The target was an ATPase from Cyanophyceae, the cyanobacteria, and the sequence used may represent a single domain of it. Its binding site spanned short helical stretches and neighbouring loops.

Target sequence: MLTLEEGLAIVEQILPQGCLNKAQKIIFRSSWGGQSYHEIARAFDYDYGYIKDTGSKLWQLLTEILGEKVTKLNFKGVLQRYVKLKTGNEGFLAS

Starting design, a 94-residue minibinder: SDEFLDEAIRLIASGKENEAYNLIAETVIRRILAEGKGLDPNKVFDMLDDILDAFMERYAKRYPSISQEELLELAQKMFAAIAAILYEMIARLQ

A model of the two together, with the target as the first chain:
């Protein structure tokens, strides 16, 4: 099972710019834990519209890189499949 | 209006999952078609994501004993099931 920190590291490895900005990291971490955009905005004193727009752009960026639709609700599963396909393509079991 | 979310919550809570999934899928398609710009899969799945984010918030208020982990698992299961329905509906409409 992929951890939050492992998921973040993978995303930052595959991003063309090399890392997420502050708001993107907050959205990634909070969405991993199941917080809504309203909860994220309230918790970090951000404008809701800004958080929702930033999140949507984050998921669209990942969609372009990973070649399948990424959303706030499916991104953990998408990243888990990505890792599984990489390890499966590297060979069977410990090979 | 978001009255359909209250019905979807009732359906999920009573174990009528497929009825809830179809209700949400039909609502998404109806709203996208009402925009008059055709069935763009990216917009369809973005709207589903927004609807289920709102569903999570409403469901938790109605059933406050649900843990955040259980609620997220429910919403992710719903997303996957409804996305499959939407994919089939989009394919048939094109």

The binder's third helix lay along target Ser36 to His38, Lys52 and Lys69 to Leu73, while its fourth met target Gly34, Leu73 and Asn74. All structures and binding effects were computed rather than measured. Each trial mutated the reference, the best design up to that point.

## Trial 1: Two aspartates and a phenylalanine

For Asp49Asn, Asp50Met and Phe79Tyr, the prediction was that binding fell sharply. No reliable complex emerged. Binder Asp49 had hydrogen-bonded to target Thr71 and the backbone of Lys72 and Leu73, binder Asp50 had paired with target Lys52, and binder Phe79 had rested against target Leu73 and Asn74. Removing two negative charges opposite lysines may have hurt, but the mutations were not separated.

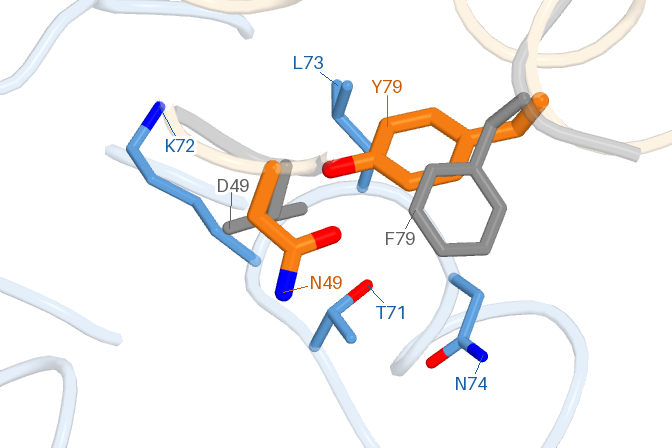
Asp49Asn and Phe79Tyr, overlaid on the reference pose near target Thr71 to Asn74, with old side chains gray, new ones orange and target residues blue. Throughout, dashed lines are the polar contacts of just the one model drawn; the text follows the consensus of the predictions, so the two can differ.

## Trial 2: Across both contact helices

With Asp50Ser, Met56Trp and Gln76Leu, predicted affinity diminished greatly. The binder found no dependable placement. Serine could not preserve the salt bridge to target Lys52, and tryptophan may have crowded target Gly34, where the methionine had lain. Binder Gln76 had only grazed target Leu73 and Lys76.

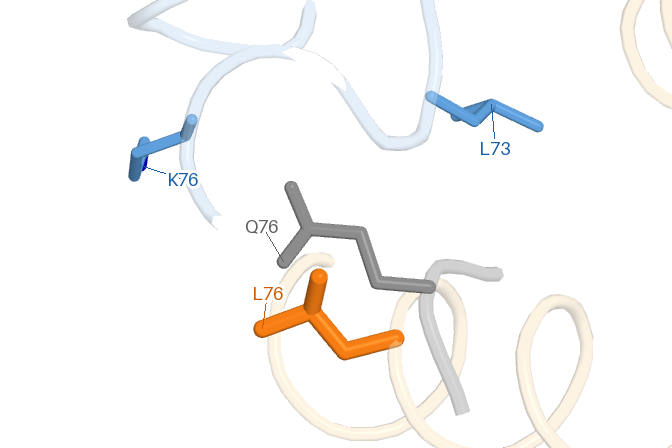
Gln76Leu, superimposed on the reference pose beside target Leu73 and Lys76.

## Trial 3: The acid at position 57

On Glu57Asp, modelled binding went up markedly. The glutamate had touched target His38 and formed a salt bridge with Arg42. Aspartate, one methylene shorter, kept the His38 contact and exchanged the bridge for a hydrogen bond to target Ser36, despite lying near the like charge of Glu39. Binder Gln68 gained contact with target Gly33 but lost its bond to the Gly34 backbone. The shorter acid perhaps fitted this edge more closely, and the variant became the reference.

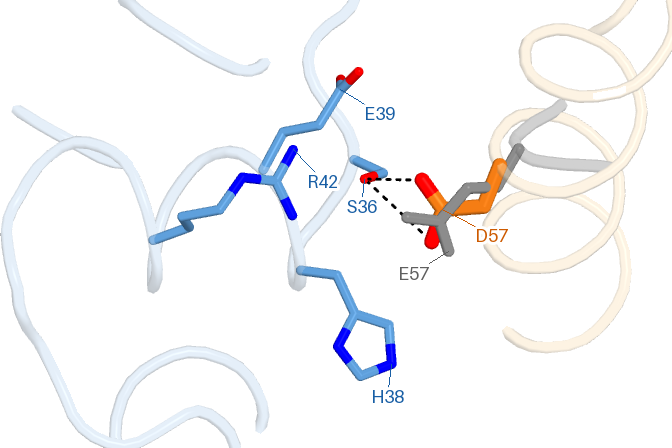
Glu57Asp among target Ser36, His38, Glu39 and Arg42.

## Trial 4: Positions 49, 53 and 76

The predicted grip of the Asp49Val, Asp53Trp and Gln76Lys variant loosened drastically. Its position on the target was unresolved. Binder Asp53 had linked two target segments, hydrogen-bonding to the Tyr37 backbone and pairing with Lys72, and tryptophan could not reproduce that link. Valine also removed the polar group at 49, and the new lysine added positive charge near a lysine-rich surface, so several causes were plausible.

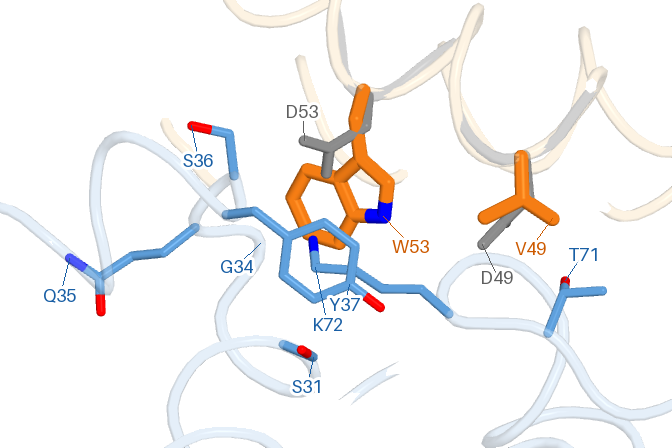
Asp53Trp and Asp49Val, overlaid on the reference pose near target Ser31, Gly34 to Tyr37, Thr71 and Lys72.

## Trial 5: A loop lysine

For Lys37Gly, the call was that predicted binding stayed roughly flat. Neither residue in this binder loop made lasting contact with the target, which probably explained the indifference. The mutation was not kept.

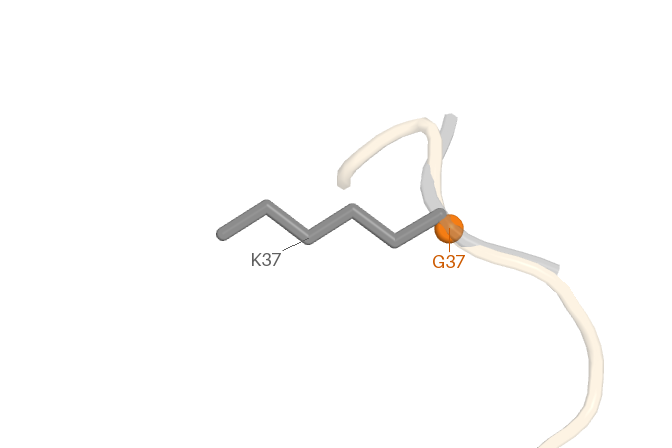
Lys37Gly, with no target residue near enough to draw.

## Trial 6: The acid at position 49

With Asp49Glu, computed affinity dropped far below that of the reference. No credible binding mode remained, although the charge was conserved. Aspartate had nestled against the target's Thr71 to Leu73 loop, so the extra methylene probably pushed the carboxylate into a space too tight for it.

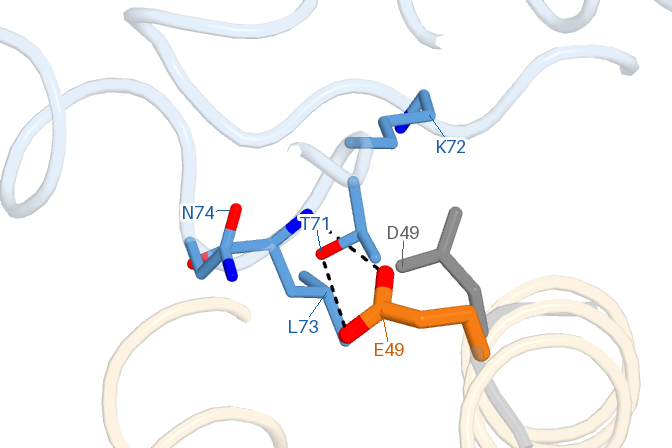
Asp49Glu beside target Thr71 to Asn74.

## Trial 7: A glycine and two aromatics

On Asp49Gly, Asp57Tyr and Leu72Phe, modelled binding went down steeply. The complex could not be placed with confidence. Glycine removed the side chain bonded to the target's Thr71 loop and may have weakened the binder's helix. Rings replaced the acid beside target Ser36 and the leucine against target Gly34, either of which could have caused crowding.

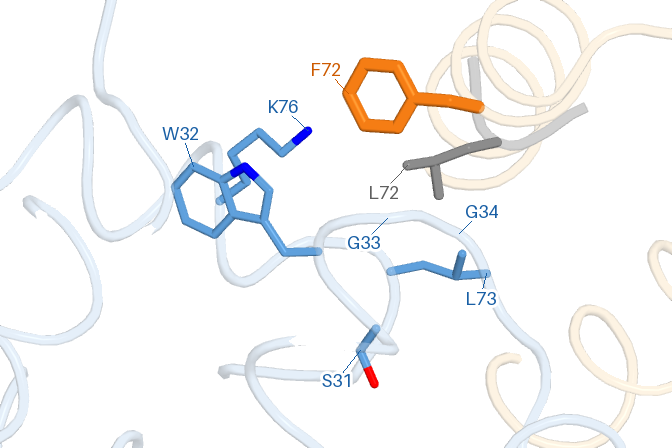
Leu72Phe, superimposed on the reference pose near target Ser31 to Gly34, Leu73 and Lys76.

## Trial 8: The charge at position 46

The Asp46Lys variant's grip was predicted to loosen severely. No trustworthy pose was found. Binder Asp46 had formed a salt bridge with target Lys69, and reversing its charge presumably turned attraction into repulsion.

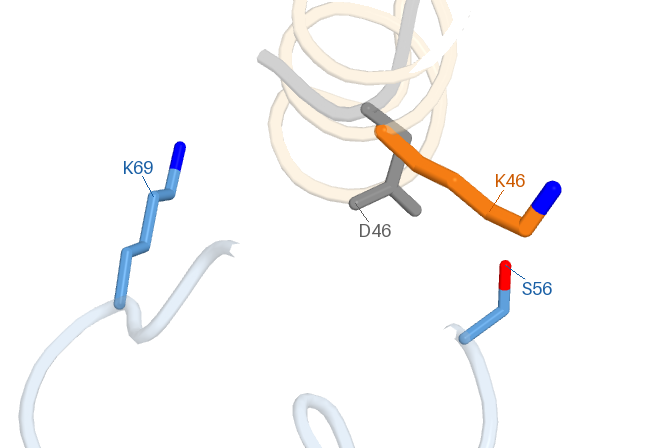
Asp46Lys near target Ser56 and Lys69.

## Trial 9: An amide at position 53

For Asp53Asn, the prediction was a large fall in binding. Asparagine merely brushed target Leu73, giving up the aspartate's contacts with Ser36, Tyr37 and Lys72. Binder Asp50 also lost target Lys52, and binder Met56 left target Gly34, outweighing, it seemed, small gains elsewhere. Since the amide is nearly the same size as the acid, the carboxylate itself appeared to anchor this region.

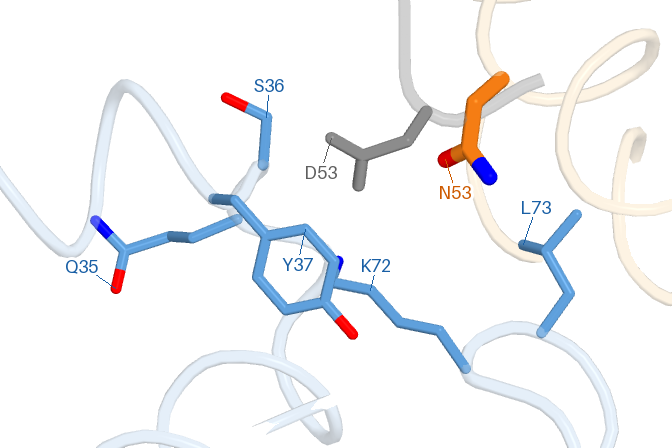
Asp53Asn among target Gln35 to Tyr37, Lys72 and Leu73.

## Trial 10: The ring at position 45

With Phe45Trp, predicted affinity diminished relative to the reference. Both rings lay against target Lys69. Although new polar contacts formed with target Arg42 and Leu73, binder Gln68 lost its packing against target Gly33 and Gly34, and binder Phe79 lost target Thr71. The larger ring may have shifted the binder's seating.

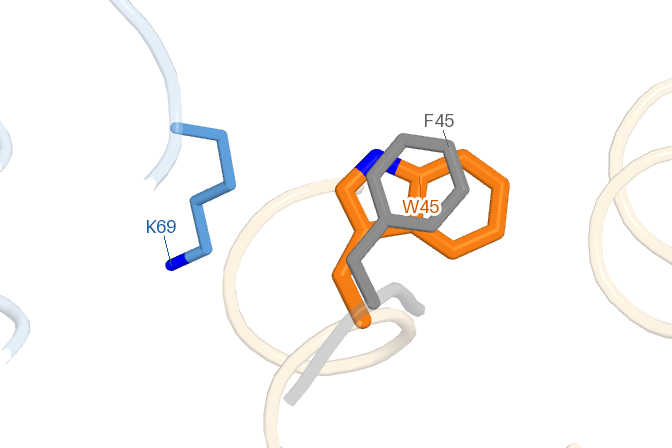
Phe45Trp against target Lys69.

## Trial 11: Along the third helix

On Asn42Pro, Asp49Ser and Asp57Glu, computed binding went down heavily. No convincing complex formed. Proline replaced a residue that had skimmed target Lys69 and may have distorted the helix, while serine removed the carboxylate facing the target's Thr71 loop. Restoring glutamate at 57 reversed the earlier favorable change, though its share here was unknown.

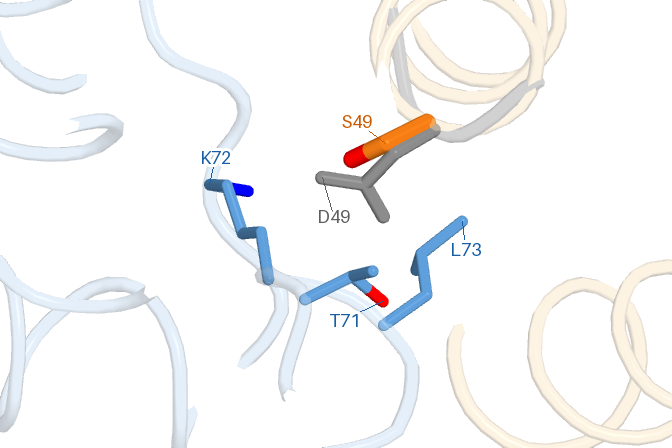
Asp49Ser, overlaid on the reference pose beside target Thr71 to Leu73.

## Trial 12: Three nonpolar substitutions

The modelled grip of the Ile9Val, Pro41Ile and Ala54Leu variant tightened. Binder positions 9 and 41 made no steady target contact before or after, while the new Leu54 lightly reached target His38 and Tyr48. Binder Gln76 gained a hydrogen bond to the target's Leu73 backbone, but Gln68 and Phe79 of the binder lost some packing. These contacts did not clearly explain the gain, and all three mutations entered the reference together.

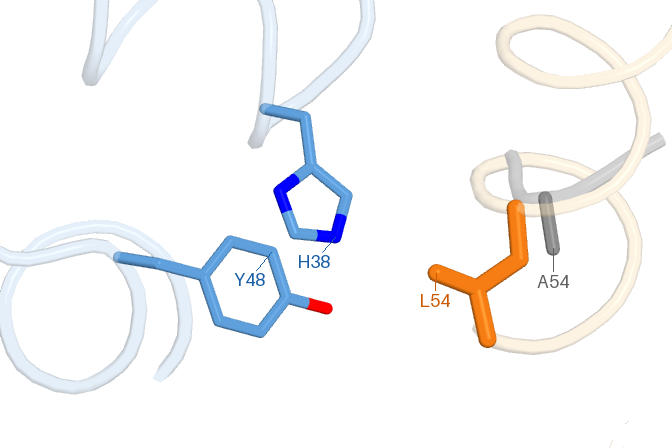
Ala54Leu near target His38 and Tyr48.

## Trial 13: Positions 46, 57 and 79

For Asp46Val, Asp57Asn and Phe79Tyr, the call was that predicted binding fell a long way. The binder had no well-defined pose. Valine forfeited the salt bridge to target Lys69, and asparagine forfeited one that binder Asp57 made with target Arg42 in this reference. Tyrosine added a hydroxyl near target Leu73. Lost charge pairing was a likely, though unisolated, cause.

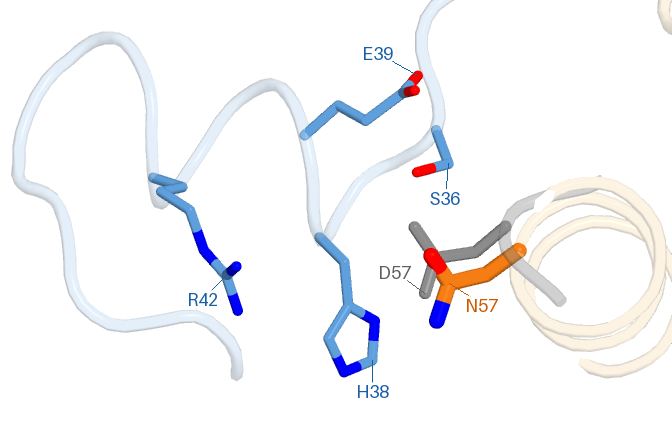
Asp57Asn among target Ser36, His38, Glu39 and Arg42.

## Trial 14: An aliphatic residue at position 45

With Phe45Leu, predicted affinity improved over the reference. The phenylalanine had by then been making only glancing contact with target Lys69, whereas leucine settled against it, as did binder Asn42. Binder Gln68 and Phe79 regained their packing with target Gly34 and Thr71, respectively. Taken with the tryptophan result, this suggested that less bulk allowed closer seating. Leu45 was carried forward.

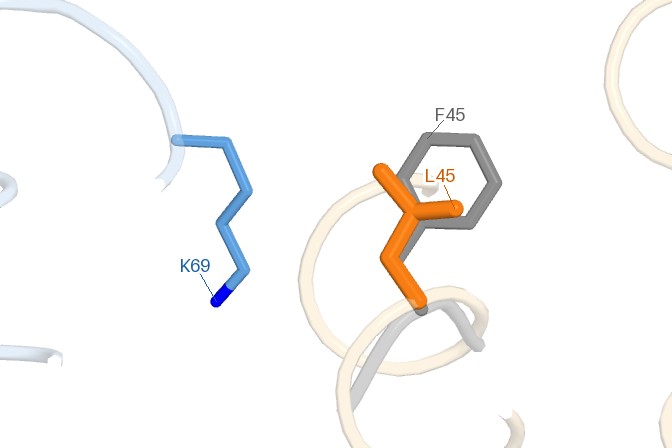
Phe45Leu against target Lys69.

## Trial 15: Positions 17, 49 and 51

On Glu17His, Asp49Ala and Ile51Phe, modelled binding stayed about where it was. Binder positions 17 and 51 had no persistent target contact in either form. Alanine still touched target Thr71 but lost all the aspartate's hydrogen bonds. Binder Phe79 gained target Asn74, while binder Ala75 lost target Leu73. The bonds at 49 were thus dispensable in this setting, perhaps because alanine is compact and favors helices, or because the other mutations compensated. The reference was unchanged.

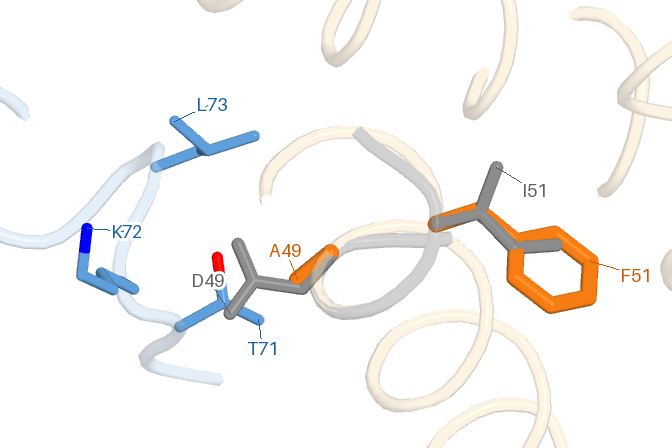
Asp49Ala and Ile51Phe, with target Thr71 to Leu73.

## Trial 16: Positions 53, 68 and 79

The predicted grip of the Asp53Val, Gln68Trp and Phe79Val variant loosened greatly. No reliable arrangement remained. Valine at 53 could not bond to target Tyr37 or Lys72, tryptophan replaced a glutamine bonded to target Gly34 and Glu39, and valine at 79 offered less surface to target Thr71 and Leu73. Losing Asp53 might have sufficed, given the asparagine result.

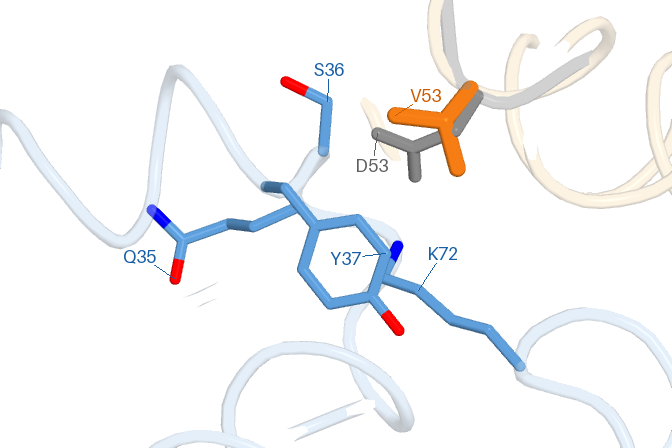
Asp53Val, superimposed on the reference pose near target Gln35 to Tyr37 and Lys72.

## What the target asked of a binder

The best design came from trial 14 and carried Ile9Val, Pro41Ile, Phe45Leu, Ala54Leu and Glu57Asp. It had a confidently modelled interface and was predicted to bind far better than the start.

Final sequence: SDEFLDEAVRLIASGKENEAYNLIAETVIRRILAEGKGLDINKVLDMLDDILDLFMDRYAKRYPSISQEELLELAQKMFAAIAAILYEMIARLQ

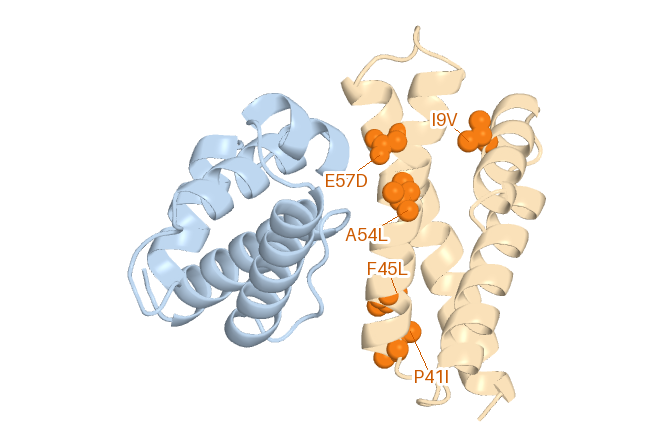
The final complex, with the target pale blue, the binder pale orange and side chains differing from the start as orange spheres.

The predictions favored a row of aspartates on the binder's third helix: Asp46 facing target Lys69, Asp53 joining target Tyr37 and Lys72, and Asp57 beside target Ser36. Binder Asp50 paired with target Lys52 but was never changed alone. Position 49 appeared to need a compact side chain, either aspartate or, in one combination, alanine, and position 45 preferred leucine to aromatic rings. Nonpolar binder residues Leu52, Ala75 and Phe79 covered target Leu73, while binder Gln68 and Leu72 met target Gly34, though their individual importance was untested. The clearest changes to avoid, by prediction, were reversing the charge at 46, lengthening the acid at 49 or 57, neutralizing 53 and enlarging the ring at 45.